The target is a bacterial thioesterase: MSYADTDPAGILYYATWFPRMEALQTEWLLLNGFRQDTLLERFGWWTVSRATHCDYLQAARLFEEITIELRVGEIGNCSVRFDFQMWRRSDQTLVATASNWLVTVSPDQKAIRLPEVFLTFLESGAAQ

The starting binder is a nanobody, numbered sequentially along its chain rather than by an antibody scheme: QVQLVESGGGLVQAGGSLRLSCAASGFTVSNNVMGWYRQAPGKQRELVAAINAFGSTNYGDSVKGRFTISRGNAKNTVYLQMNSLSVEDTAVYYCARSNVFVTELPPHIEYDYWGQGTQVTVSS

The site includes a target helix bearing Leu24, Glu27, Trp28, Leu31 and Asn32, and a strand bearing Glu69, Leu70 and Arg71. The nanobody's CDR3 spans the two: Phe101 rests against both and forms a main-chain hydrogen bond with target Leu70. Asn31 of CDR1 and Phe54 of CDR2 meet the helix, while CDR3 also reaches the target's loop residues Arg89 and Gln128. All structures and effects on binding here are computed, not measured, and reflect how a structure prediction model judges the interface. Each variant is built on the best design so far, called the reference.

With threonine in place of Asn31 and valine in place of Phe101, predicted affinity is much higher. Asn31 hydrogen-bonded to target Asn32, whereas Thr31 makes a backbone hydrogen bond with Trp28. Val101 gives up target Glu27 and Leu31 but keeps Leu24, Trp28 and the bond to Leu70. The binder's Phe54 now reaches Leu24 and Trp28 too, perhaps because valine leaves it room. The two changes share the credit, and both enter the reference.

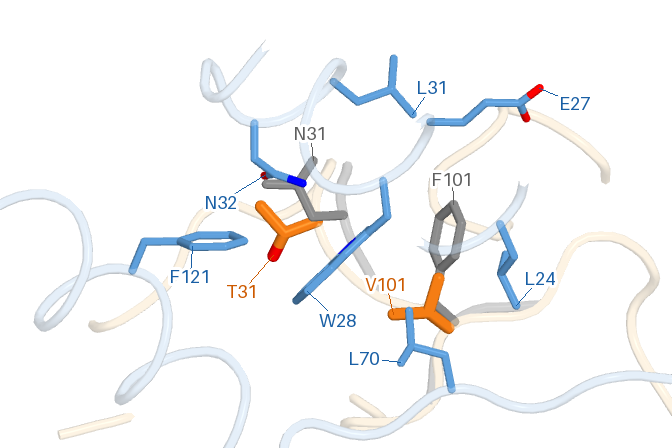
Thr31 and Val101 near target Leu24, Trp28, Asn32 and Leu70, with old side chains gray, new ones orange and target residues blue. Only one of the repeated predictions is pictured each time, with dashes for its possible hydrogen bonds; the text counts only contacts that most of the models share.

Tyrosine in place of Phe54, with tryptophan in place of Glu104 in CDR3, ranks far worse. In the reference, Phe54 lies across target Leu24, Glu27, Trp28 and Leu31, and Glu104 sits near the like-charged target Glu65. The variant cannot be placed reliably. A hydroxyl may suit that largely nonpolar helix face poorly, or the tryptophan may be too bulky.

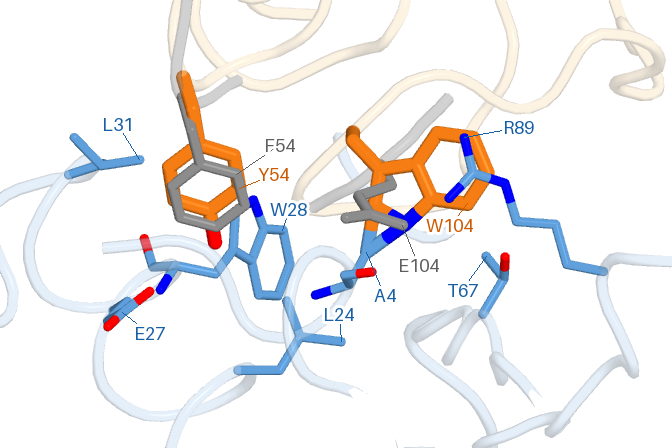
Tyr54 and Trp104, shown with target Leu24, Trp28, Thr67 and Arg89.

Phenylalanine in place of Val102 and tyrosine in place of Thr103 are together predicted to impair binding. Both original CDR3 residues only graze the target, as does Phe102. Tyr103, however, lies against target Leu24 and Glu27, hydrogen-bonding to Glu27 and to the backbone of Ala23 and Leu24. These added contacts do not explain the loss.

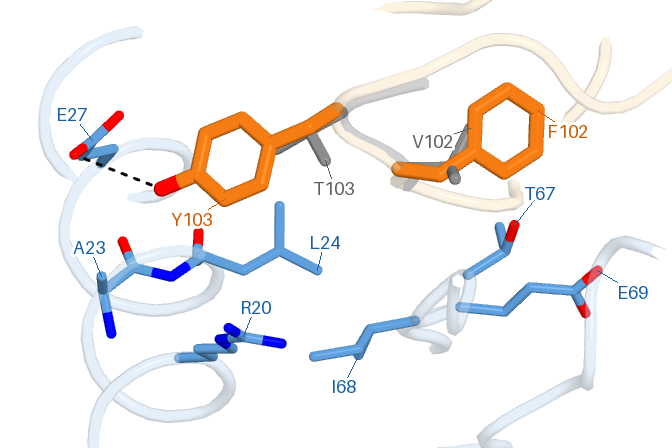
Phe102 and Tyr103 beside target Ala23, Leu24, Glu27 and Ile68.

A variant with histidine in place of Thr31 and threonine in place of Phe54 comes out far behind in the prediction. It alters both the residue bonded to target Trp28 and the ring covering the helix, and no dependable binding arrangement emerges. Threonine probably cannot cover as much surface as phenylalanine, though the histidine may also contribute.

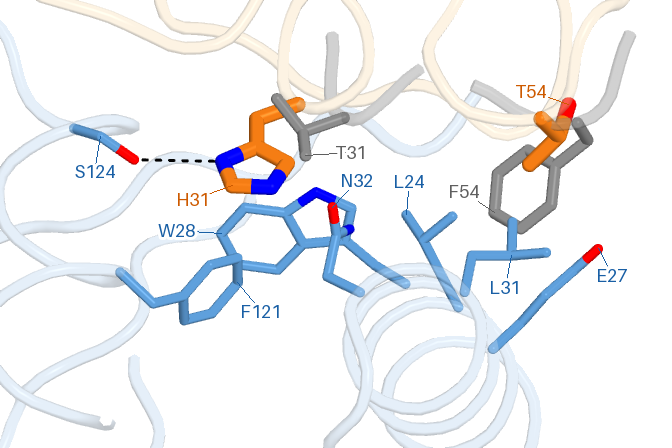
His31 and Thr54 with target Leu24, Glu27, Trp28, Leu31 and Asn32.

With glutamine in place of Val100, the nanobody is predicted to bind more weakly. The valine rests against Glu69 and Arg71 on the target strand, while glutamine hydrogen-bonds to Glu69 and the binder shifts. Its Thr103 gains a main-chain bond with target Ile68, among other new contacts, but Thr31 loses its bond to Trp28. Compact packing here may help keep the other loops aligned.

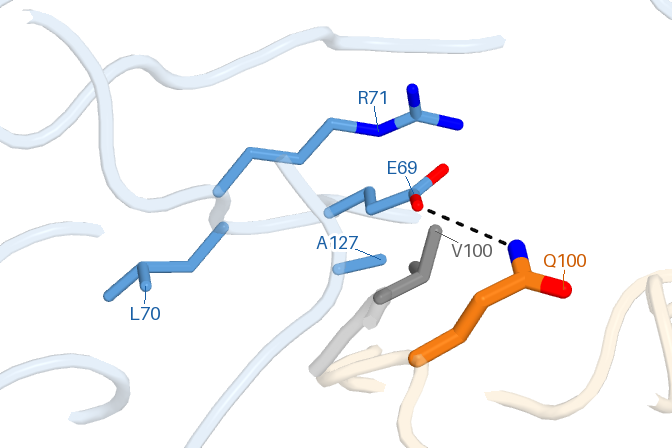
Gln100 beside target Glu69, Leu70 and Arg71.

Aspartate in place of Glu104 leaves predicted affinity about the same. The glutamate lay near target Glu65, whereas the shorter acid forms a salt bridge with Arg89 and a hydrogen bond with Thr67. Such polar pairings may do little more than repay the cost of shedding water. The reference keeps Glu104.

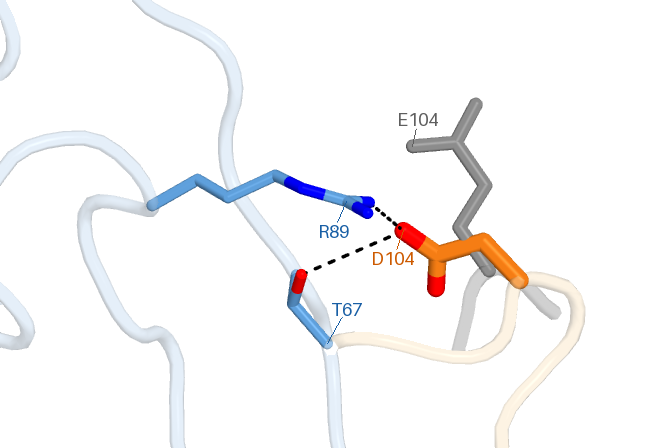
Asp104 with target Thr67 and Arg89.

Isoleucine in place of Val101 ranks level with the reference. It retains target Trp28 and Leu70, including the main-chain bond, but no longer rests on Leu24. Either branched hydrophobic residue seems to fit, and valine stays.

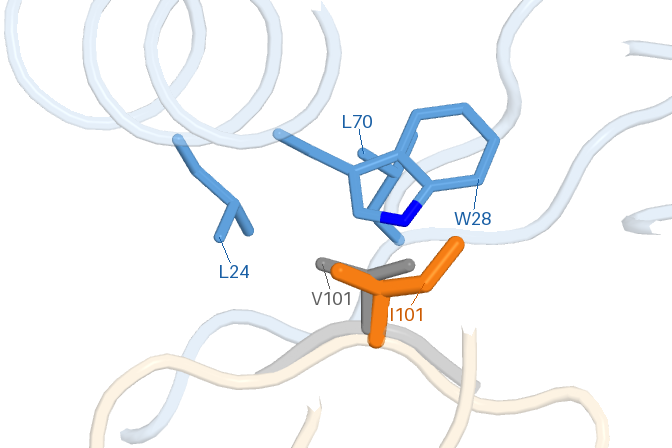
Ile101 among target Leu24, Trp28 and Leu70.

Serine in place of Thr31, combined with methionine in place of Ala53 in CDR2, gives much lower predicted affinity. Ser31 bonds to target Asn32 instead of Trp28. Met53 presses on target Leu31, which alanine only brushed, and the neighbouring Phe54 loses Trp28. Methionine may crowd the ring aside, but its effect cannot be separated from the serine's.

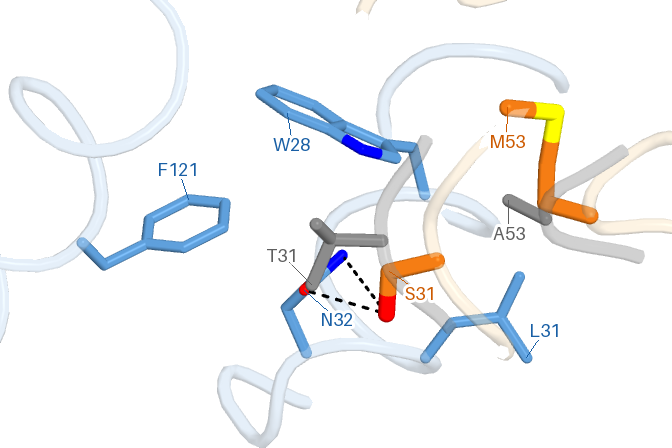
Ser31 and Met53 near target Trp28, Leu31 and Asn32.

Threonine in place of Asn52 is predicted to improve binding. Neither residue makes a lasting contact with the target, so the effect is presumably indirect, perhaps through the shape of CDR2. Elsewhere, the binder's Pro107 comes to rest on target Gln92, Tyr113 gains a hydrogen bond to Gln128, and Glu104 is no longer close to Glu65. Thr52 joins the reference.

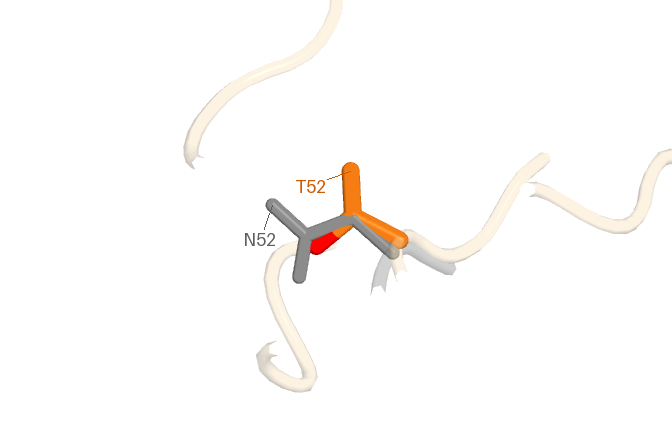
Threonine in place of Asn52, with no target residue near enough to draw.

Aspartate in place of Phe27 in CDR1 makes little difference to the prediction. The ring lay on target Ser124, while aspartate just skims Thr120. The binder's Ser30 picks up target Phe121 and Ser124, but its Tyr113 lets go of Gln128. Gains and losses may cancel, and the change is not kept.

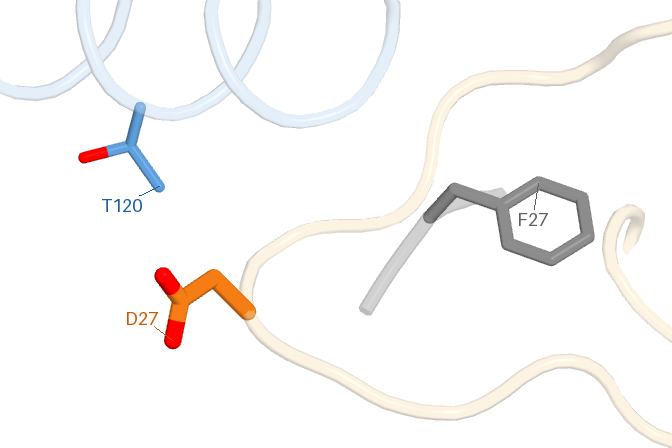
Asp27 near target Thr120, with the old binder laid onto the new pose.

With leucine in place of Val100 and serine in place of Val101, binding is predicted to be far weaker. The two valines cover target Glu69, Leu70 and Arg71 on the strand and Leu24 and Trp28 on the helix. Without them, the binder's position is uncertain. A small polar serine is plausibly a poor match for the nonpolar surroundings of position 101, although leucine may also fit badly.

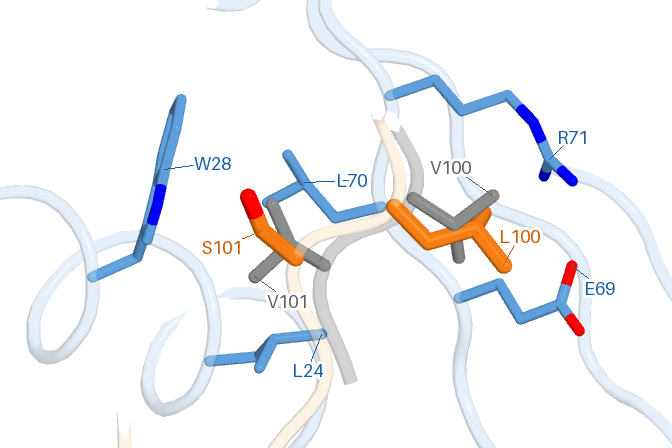
Leu100 and Ser101, laid onto the reference pose, with target Leu24, Trp28, Glu69, Leu70 and Arg71.

Arginine in place of the binder's Asn32, along with serine in place of Phe54, ranks far worse. That CDR1 asparagine has no consistent partner on the target, whereas Phe54 covers the helix. The variant yields no trustworthy complex, which could reflect the missing ring, the large new charged side chain, or both.

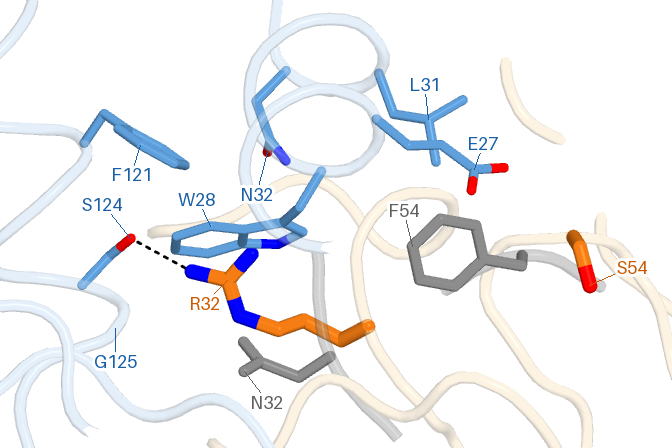
Binder Arg32 and Ser54 with target Glu27, Trp28, Leu31 and Ser124.

Alanine in place of Phe54 and valine in place of Leu105 are predicted to impair binding severely. Ala54 scarcely reaches target Glu27 and Leu31 and loses Leu24 and Trp28 altogether. In CDR3, Val105 lacks the backbone hydrogen bond that leucine made with target Arg89. The variant thus gives up both hydrophobic packing and a polar link.

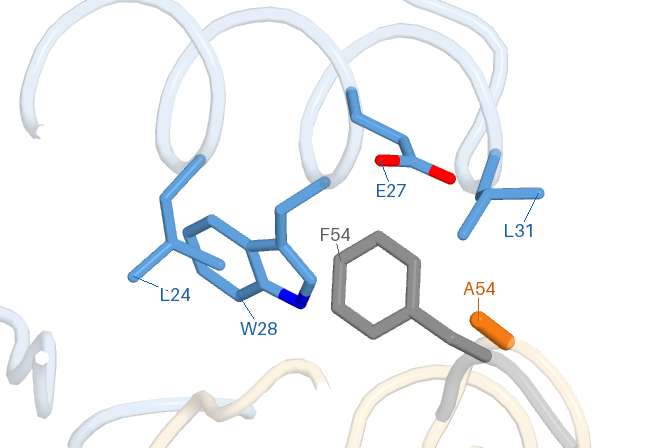
Ala54 facing target Leu24, Glu27, Trp28 and Leu31.

When valine in place of Leu105 is paired with phenylalanine in place of Tyr113, predicted affinity is essentially unchanged. Val105 again loses the bond to target Arg89. Phe113 still leans on target Gln128 but has no hydroxyl to bond with it. Both bonds appear dispensable, which points to Ala54 as the likelier cause of the previous loss. The reference stands.

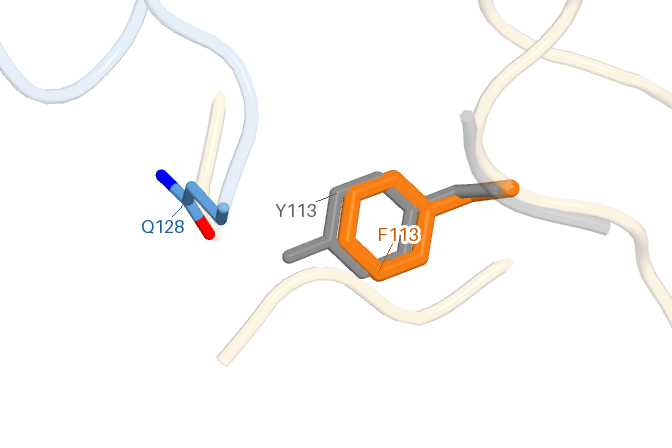
Phe113 beside target Gln128.

Phenylalanine in place of Val101, with threonine in place of Pro106, comes out behind in the prediction. Thr106 engages target Thr67 and Glu69, which proline only grazed. Phe101 extends to target Leu31, while the binder's Phe54 loses Trp28. The starting design lacked that contact too, suggesting that the two rings compete for space, though removing proline may also loosen CDR3.

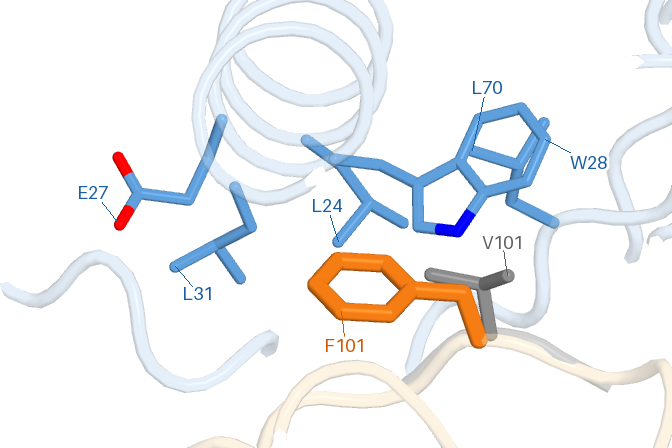
Phe101 with target Leu24, Trp28, Leu31 and Leu70.

Given arginine in place of Phe27 and threonine in place of Asn99, the nanobody is predicted to bind more tightly. In CDR3, Asn99 rested on target Ala127 alone, whereas Thr99 lies along Gly125, Ala126 and Ala127. Arg27 only brushes target Thr120, and the binder's Ser30 takes over Ser124 with hydrogen bonds while nestling against Phe121. Tyr113 loses its bond to target Gln128. A closer overall fit to the target's C-terminal end may explain the gain, and both changes are carried forward.

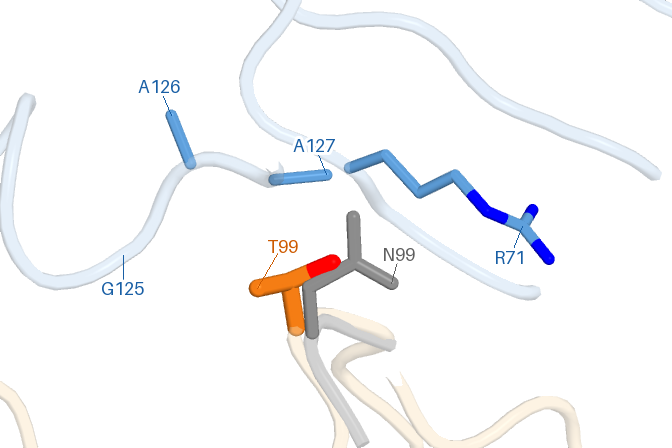
Thr99 alongside target Gly125, Ala126 and Ala127.

Serine in place of Pro107 and threonine in place of Tyr113 lower predicted affinity sharply. Ser107 keeps the proline's contact with target Gln92. Tyr113 lay against target Gln128 and bonded to the backbone of Ala126, but the shorter threonine hardly reaches Gln128. The binder's Ser30 also loses Phe121 and Ser124. Either the missing ring or a more flexible CDR3 could unsettle this end of the interface.

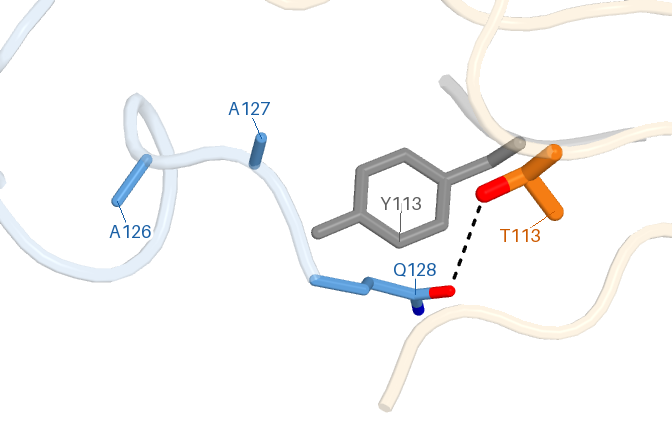
Thr113 near target Ala126, Ala127 and Gln128.

The best design overall carries Arg27, Thr31, Thr52, Thr99 and Val101. It ranks far better than the start, with a confidently predicted interface: QVQLVESGGGLVQAGGSLRLSCAASGRTVSTNVMGWYRQAPGKQRELVAAITAFGSTNYGDSVKGRFTISRGNAKNTVYLQMNSLSVEDTAVYYCARSTVVVTELPPHIEYDYWGQGTQVTVSS

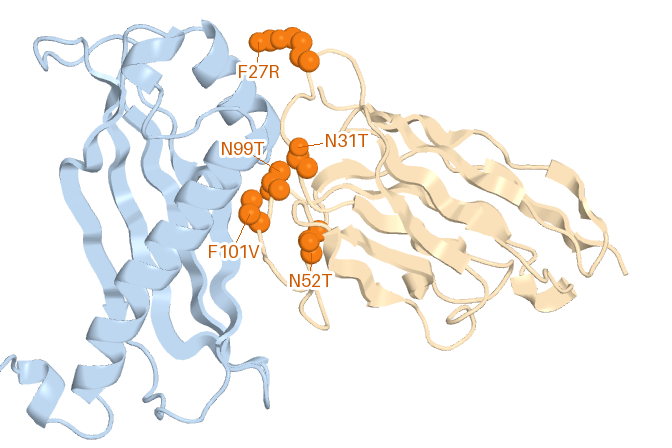
The final complex, with the target pale blue, the binder pale orange and side chains that differ from the start as orange spheres.

Against this target, the predictions favor a hydrophobic centre. Binder Phe54 covers the helix around target Leu24, Trp28 and Leu31, valine or isoleucine at 101 sits against Trp28 and pairs with the backbone of Leu70, and a compact Val100 rests on Glu69 and Arg71. Around this centre, they favor small polar residues, with Thr31 on the helix and Ser30 and Thr99 on the target's C-terminal end, together with an aromatic ring at 113 and threonine at the noncontacting position 52. Binder positions 27 and 105 appear more tolerant, and either acid serves at 104.

The predictions argue against replacing Phe54, adding bulk beside it at 53 or 101, putting polar residues at 100 or 101, and placing large rings at 102 and 103, although most of that evidence comes from paired changes. Extra hydrogen bonds or salt bridges are not in themselves enough to raise predicted affinity.